User: A histidine sits among mostly nonpolar side chains on a helical face of a bacterial DUF433 domain-containing protein. That face is the target site for an 86-residue minibinder.

The target sequence is MNKYIEIDPLRCNGKPVIRGTRIPITIILDQLVETESIEKLLKKYPELTYSQVKGVLAYCHSMINHTELEQV

The binder starts as DEEKELEKVLEEAEELIKEDGDDEEEDEIILNYLVKALAIALRMVMRFQRNGDMDDEKNRKKFAKIRKLNQKAFKLFKEVVKKMEN

This is the structural model for those sequences.
């Protein structure tokens, strides 16, 4: 599990969120597609850091590779 | 079509990387393209996992292609981030 991601069954219907926030990673992914800019995303979510956004991307990348059952 | 958008965005990032310079503004533009490509690919994968569309061979091949594009985009993303943090 990436240190920037938290899964709590009692929050956000168990969706992965950025640790220490209530922001689901799916919201971050949607915003990255829409804003085309990490800078614009961080302006919209000033409580977030560049490292947290990188953490979301790393988590999702690892999740894709889990489908191949290679390494966790 | 998200798959074509993903391919286009990644291709644009690769072309900018090929013009390689030590220009911080250009590196930031490249990073934003790679982030967009990653976000598109990840959103498509999460939809496949959620909907269980993997019974169709065409969908399984599409998923495999998206995974390869994501792997390429993520590798380039890490390289650009490292360059920018220099």
């Amino acid at each position: 599990m990436n240190k920037y991601i938290e899964i709590d069954p009692l929050r956000c219907n168990g969706k992965p969120v950025i640790r220490g926030t209530r922001i689901p990673i799916t919201i971050i992914l949607d915003q990255l597609v829409e804003t085309e800019s990490i800078e614009k995303l961080l302006k919209k979510y000033p409580e977030l850091t560049y490292s947290q956004v990188k953490g979301v991307l790393a988590y999702c990348h690892s999740m894709i590779n889990h489908t191949e059952l290679e390494q966790v | 079509d998200e798959e074509k958008e993903l391919e286009k965005v990644l291709e644009e990032a690769e072309e900018l990387i090929k013009e390689d310079g030590d220009d911080e503004e250009e590196d930031e533009i490249i990073l934003n393209y790679l982030v967009k490509a990653l976000a598109i690919a990840l959103r498509m994968v999460m939809r496949f996992q959620r909907n269980g569309d993997m019974d169709d061979e065409k969908n399984r091949k599409k998923f495999a292609k998206i995974r390869k594009l994501n792997q390429k985009a993520f590798k380039l993303f890490k390289e650009v981030v490292k360059k920018m943090e220099n």

How are mutations judged?

Model: Each step is compared with the parent sequence, the best design so far. All structures and binding changes come from a model's assessment of each variant's interface, so they are computed rather than measured.

User: What does F74Y do to the binder?

Model: Phe74, on helix 3, lies against target Leu57, Ala58 and His61. With tyrosine, predicted binding is improved, and this becomes the parent sequence. The ring keeps Ala58 and His61 but loses Leu57, while binder Phe77 leaves target Lys54. A hydroxyl may suit this partly polar spot, though the contacts do not explain the gain.

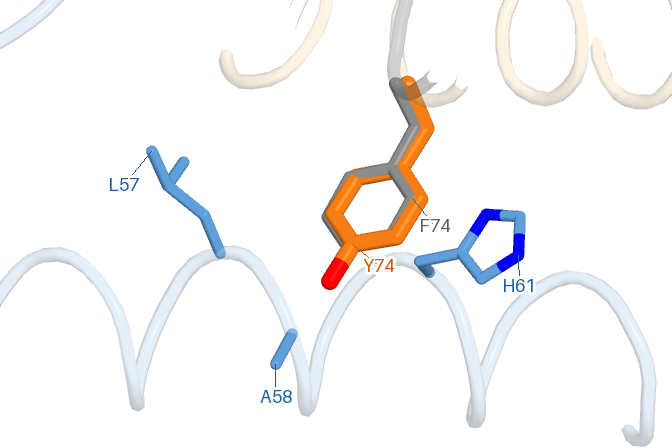
F74Y is shown with target Leu57, Ala58 and His61, with the old side chain in gray, the new one in orange and target residues in blue. Throughout, dashed lines are the polar contacts of just the one model drawn; the description keeps to bonds found in a majority of the models.

User: And M46R+F63S?

Model: Met46, on helix 2, touches target Thr26 and Met63, and Phe63, on helix 3, touches target Thr67. The pair ranks far worse and is dropped. The model cannot place this binder with confidence, so there are no new contacts to read. Both mutations make a nonpolar side chain polar, and either could be responsible.

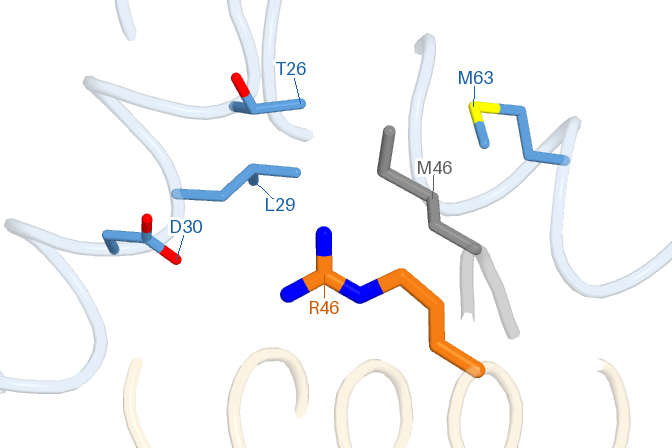
M46R is drawn beside target Thr26, Leu29, Asp30 and Met63.

User: What about A39I+M46Y?

Model: Ala39, on helix 2, rests on target Leu29, and Met46 again starts against Thr26 and Met63. Predicted binding is reduced, so the parent sequence stays. The docking is uncertain here too. Both replacements are bulkier and might crowd the interface, but their effects cannot be separated.

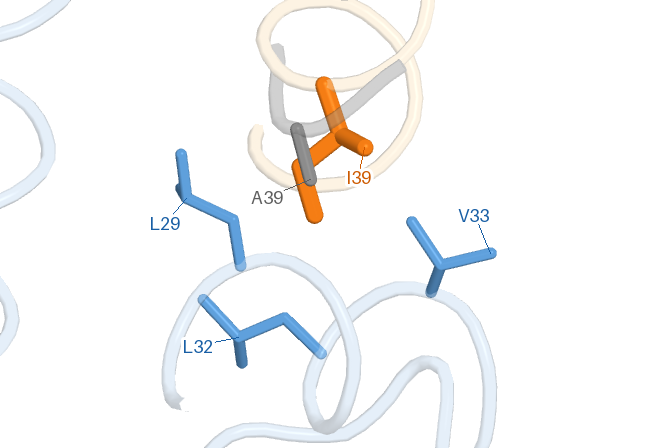
A39I appears with target Leu29, Leu32 and Val33.

User: How does R50K fare?

Model: Arg50, on helix 2, sits near another positive charge, target Lys15. Predicted binding is unchanged, and the mutation is not kept. Lys50 has no lasting target contact, while binder Phe63 picks up target Leu69. Keeping the same charge at the rim probably changes little.

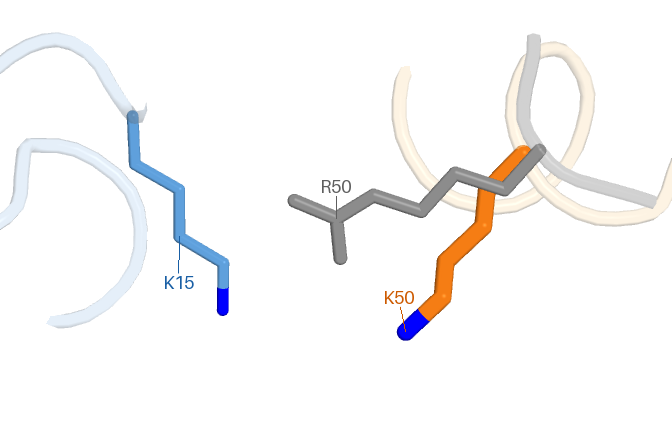
R50K is shown near target Lys15.

User: What happens with L42M?

Model: Leu42, on helix 2, nestles among target Leu29, Cys60 and Ile64. The variant ranks better and is carried forward. Met42 holds those partners and also reaches target Met63, which binder Met46 gives up. Further along, binder Leu31 gains target Ile38 and Tyr50, and binder Asn32 hydrogen-bonds to the Ile38 backbone. A longer, flexible, nonpolar side chain plausibly fills this hydrophobic patch better and lets the helix settle.

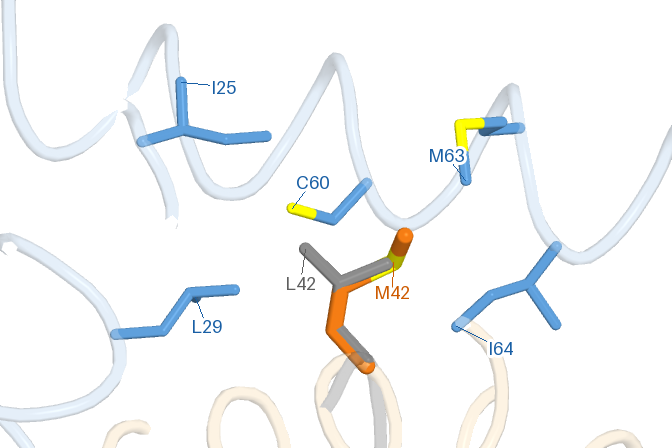
L42M is seen among target Ile25, Leu29, Cys60, Met63 and Ile64.

User: What comes of R60Q+N70F+F77Y?

Model: All are on helix 3. Arg60 has no stable target contact, Asn70 touches target Ile64, and Phe77 lies against target Lys54 and Leu57. Together they improve predicted binding, and all three enter the parent sequence.

Phe70 spreads over target Cys60, His61 and Ile64. Tyr77 keeps only Leu57, and Gln60 stays off the target. Binder Tyr74 regains Leu57, while binder Asn32 loses target Glu36. Covering a largely nonpolar surface with a ring at 70 is a reasonable explanation, but this step does not isolate it.

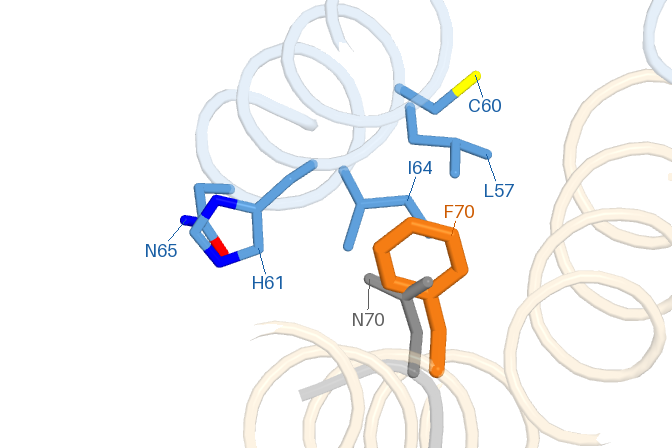
N70F is drawn with target Leu57, Cys60, His61, Ile64 and Asn65.

User: And Y77M?

Model: Tyr77 leans on target Leu57. Methionine ranks worse, so tyrosine stays. Met77 only grazes Leu57, although binder Met46 gains target Ile25. Both phenylalanine and tyrosine make firm contact from this position, suggesting that a broad ring covers the leucine better than a slender chain.

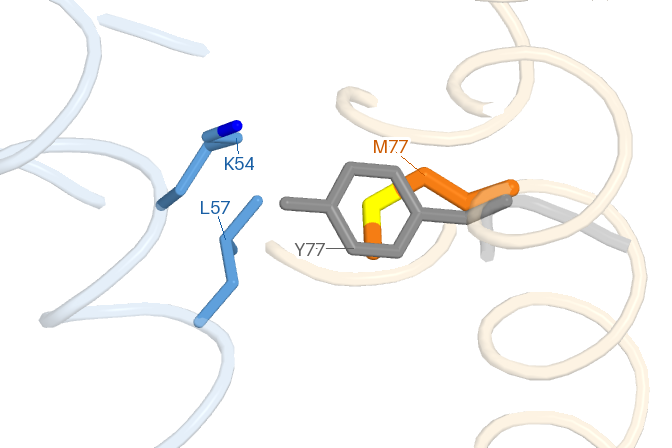
Y77M appears beside target Lys54 and Leu57.

User: What does M42S+F70L+Y74N do?

Model: Met42 contacts target Leu29, Cys60, Met63 and Ile64. Phe70 covers Cys60, His61 and Ile64, and Tyr74 covers Leu57, Ala58 and His61. Predicted binding is greatly reduced, and none of the mutations is retained.

Ser42 keeps just Leu29 and Cys60, Leu70 just Ile64, and Asn74 just His61, with a hydrogen bond. Binder Leu31 and Asn32 also lose their hold on target Ile38. Binder Met46 and Gln49 find target Ile25 and Met63, respectively, and binder Arg50 nears the like-charged target Lys15. Shrinking several central side chains at once probably removes too much packing, though no single one can be blamed.

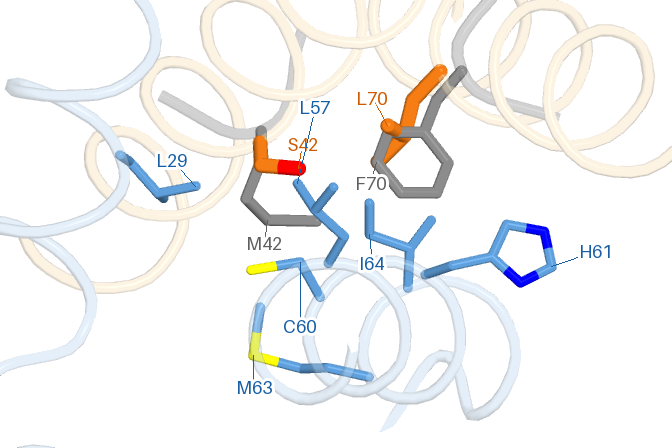
M42S and F70L are shown with target Leu29, Leu57, Cys60, His61, Met63 and Ile64.

User: How about K36V+V45A?

Model: Both are on helix 2. Lys36 touches target Val33 and forms a salt bridge with target Glu36, while Val45 meets target Ile64. This design ranks better and takes over as the parent sequence. Val36 still touches Glu36, without the charge pairing, Ala45 still meets Ile64, and binder Val35 loses target Leu32. The contacts offer no clear reason for the gain, which could come from either mutation. The salt bridge, at least, appears dispensable.

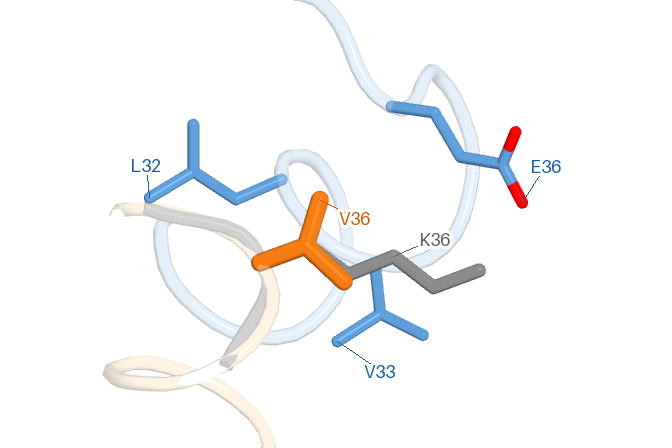
K36V is seen next to target Leu32, Val33 and Glu36.

User: What is the effect of I29T+K62L+L69Y?

Model: Binder Ile29, on helix 2, and Lys62 and Leu69, on helix 3, have no consistent contact with the target. The variant ranks about the same and is set aside. The replacements stay clear of the target too, which may explain the tolerance. Binder Leu31 loses target Tyr50 and binder Ala45 loses target Ile64, at no evident cost.

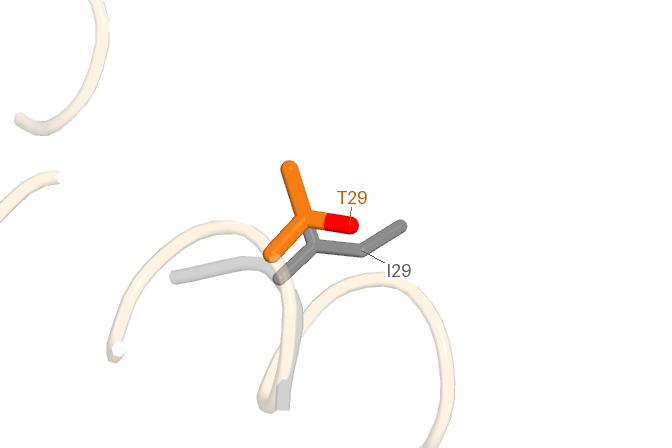
I29T is shown, with no target residue close enough to draw.

User: And Y74D?

Model: Tyr74 spans target Leu57, Ala58 and His61. With aspartate the design ranks far worse, and the parent sequence keeps tyrosine. Asp74 hydrogen-bonds to His61 but loses the ring's packing. Binder Leu31 comes away from target Ile38 and Tyr50, and binder Asn32 shifts from target Ser37 to Glu36. Binder Met42 and Ala45 gain target Leu57 and Met63, respectively.

This lone mutation echoes the earlier variant containing Asn74. A hydrogen bond from a short polar side chain apparently cannot replace an aromatic surface here.

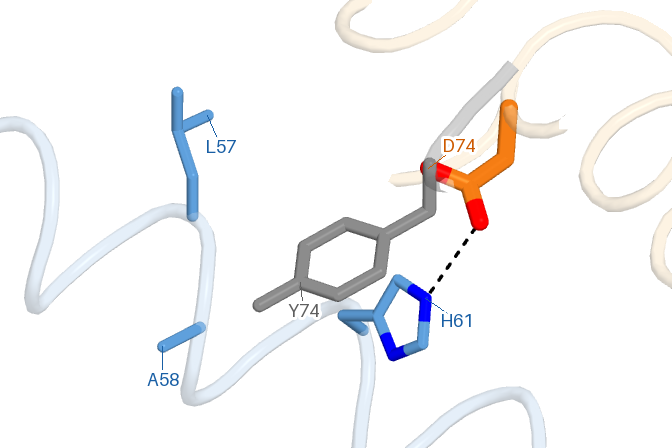
Y74D is drawn against target Leu57, Ala58 and His61.

User: What about D56S?

Model: Asp56 lies in a binder loop, without a regular target partner. Predicted binding is unchanged, and aspartate remains. Serine finds no partner either, so this charge seems to matter little to the interface.

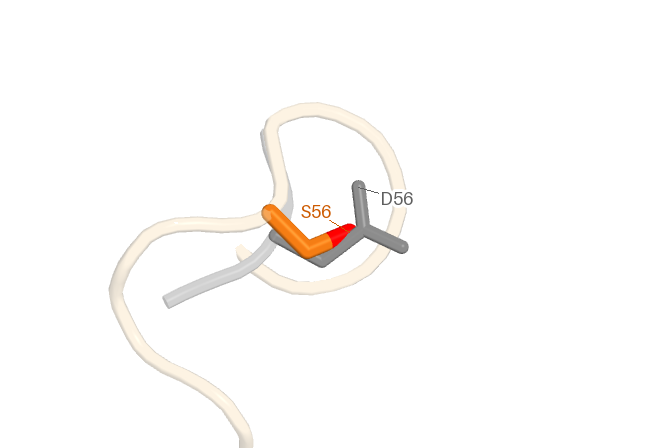
D56S is pictured with no target residue near enough to include.

User: How does R43A+F70Y turn out?

Model: Arg43, on helix 2, lies along target Leu29, Asp30 and Val33, forming a salt bridge with Asp30. Phe70 sits on target Cys60, His61 and Ile64. Predicted binding is reduced, so neither mutation is adopted.

Ala43 merely brushes Leu29. Tyr70 preserves the ring's contacts and adds hydrogen bonding to the target backbone at Leu57 and to His61. Binder Val35 regains target Leu32, while binder Leu31 loses target Tyr50. Losing arginine's packing and charge pairing looks the likelier cause, but the new hydroxyl could also be costly to bury.

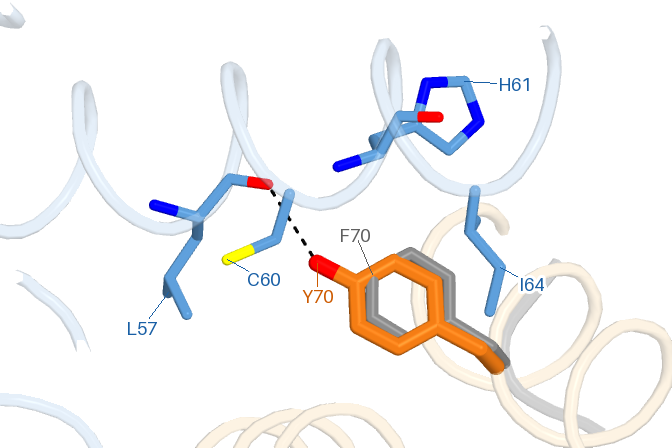
F70Y appears with target Leu57, Cys60, His61 and Ile64.

User: What happens with L38H+M42K?

Model: Leu38, on helix 2, presses on target Leu57, and Met42 sits among target Leu29, Cys60, Met63 and Ile64. The result ranks far worse and is discarded. No reliable bound arrangement emerges. Burying a polar ring and a positive charge against nonpolar side chains is probably unfavorable, though the share of each is unknown.

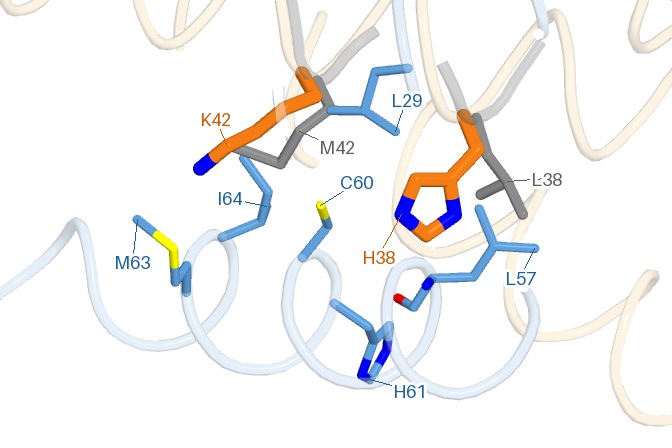
M42K and L38H are shown with target Leu29, Leu57, Cys60, His61, Met63 and Ile64.

User: And E57K?

Model: Binder Glu57, on helix 3, makes no persistent target contact. Reversing its charge leaves predicted binding unchanged, and the parent sequence stands. Lys57 is likewise unengaged, so the position presumably lies outside the interface.

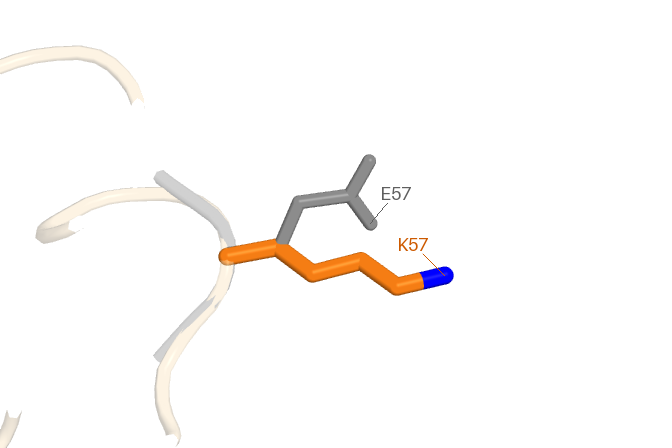
E57K is displayed without target residues, as none is close enough.

User: What does K4E do?

Model: Lys4, on helix 1, has no steady partner on the target. The variant ranks level with the parent sequence and is not taken up. Glu4 makes no lasting contact either, which probably accounts for the indifference. Binder Arg43 loses its packing against target Asp30, with no apparent penalty.

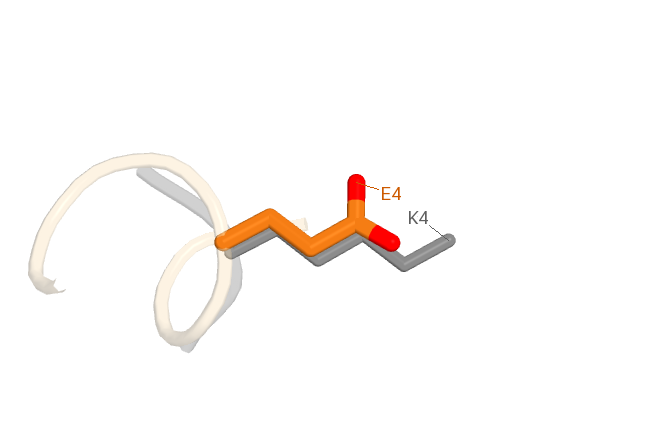
K4E is shown, with no target residue within drawing range.

User: Which design is best overall, and what does this target want?

Model: The best carries K36V+L42M+V45A+R60Q+N70F+F74Y+F77Y. It ranks far better than the start, and its predicted interface is confident.

Its sequence is DEEKELEKVLEEAEELIKEDGDDEEEDEIILNYLVVALAIAMRMAMRFQRNGDMDDEKNQKKFAKIRKLFQKAYKLYKEVVKKMEN

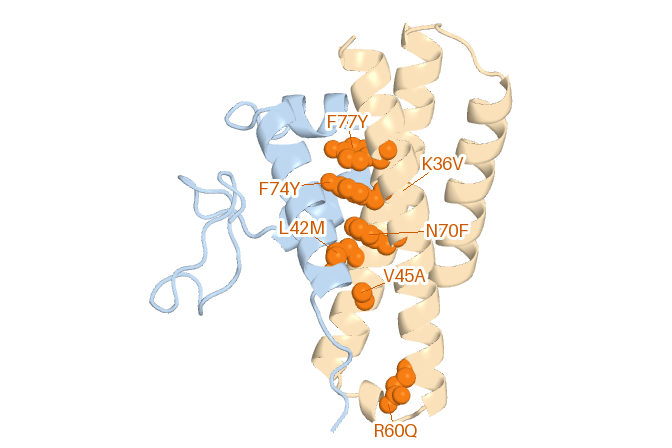
The whole final complex has the target in pale blue and the binder in pale orange, with side chains that differ from the start as orange spheres.

The predictions favor close nonpolar packing from binder helices 2 and 3. On helix 2, methionine at 42 suits the patch formed by target Leu29, Cys60, Met63 and Ile64, with Leu38 on target Leu57 and a small Ala39 against target Leu29 and Leu32. On helix 3, they favor aromatic rings: Tyr74 over target Leu57, Ala58 and His61, Tyr77 on Leu57, and Phe70 over Cys60, His61 and Ile64, although position 70 never changes alone.

Polar contacts border this core. Binder Arg43 pairs with target Asp30 and binder Glu85 with target Lys54, while binder Asn32 hydrogen-bonds to the backbone of target Ile38. The salt bridge from binder position 36 seems optional, and the tested positions away from the interface tolerate change.

The predictions argue most directly against aspartate at 74 and methionine at 77. From combined mutations, they also caution against polar or charged side chains at 38 and 42, added bulk at 39 and 46, and trimming Arg43. Above all, they favor keeping the target's surface around Leu57, His61 and Ile64 covered, even where a smaller side chain offers a hydrogen bond.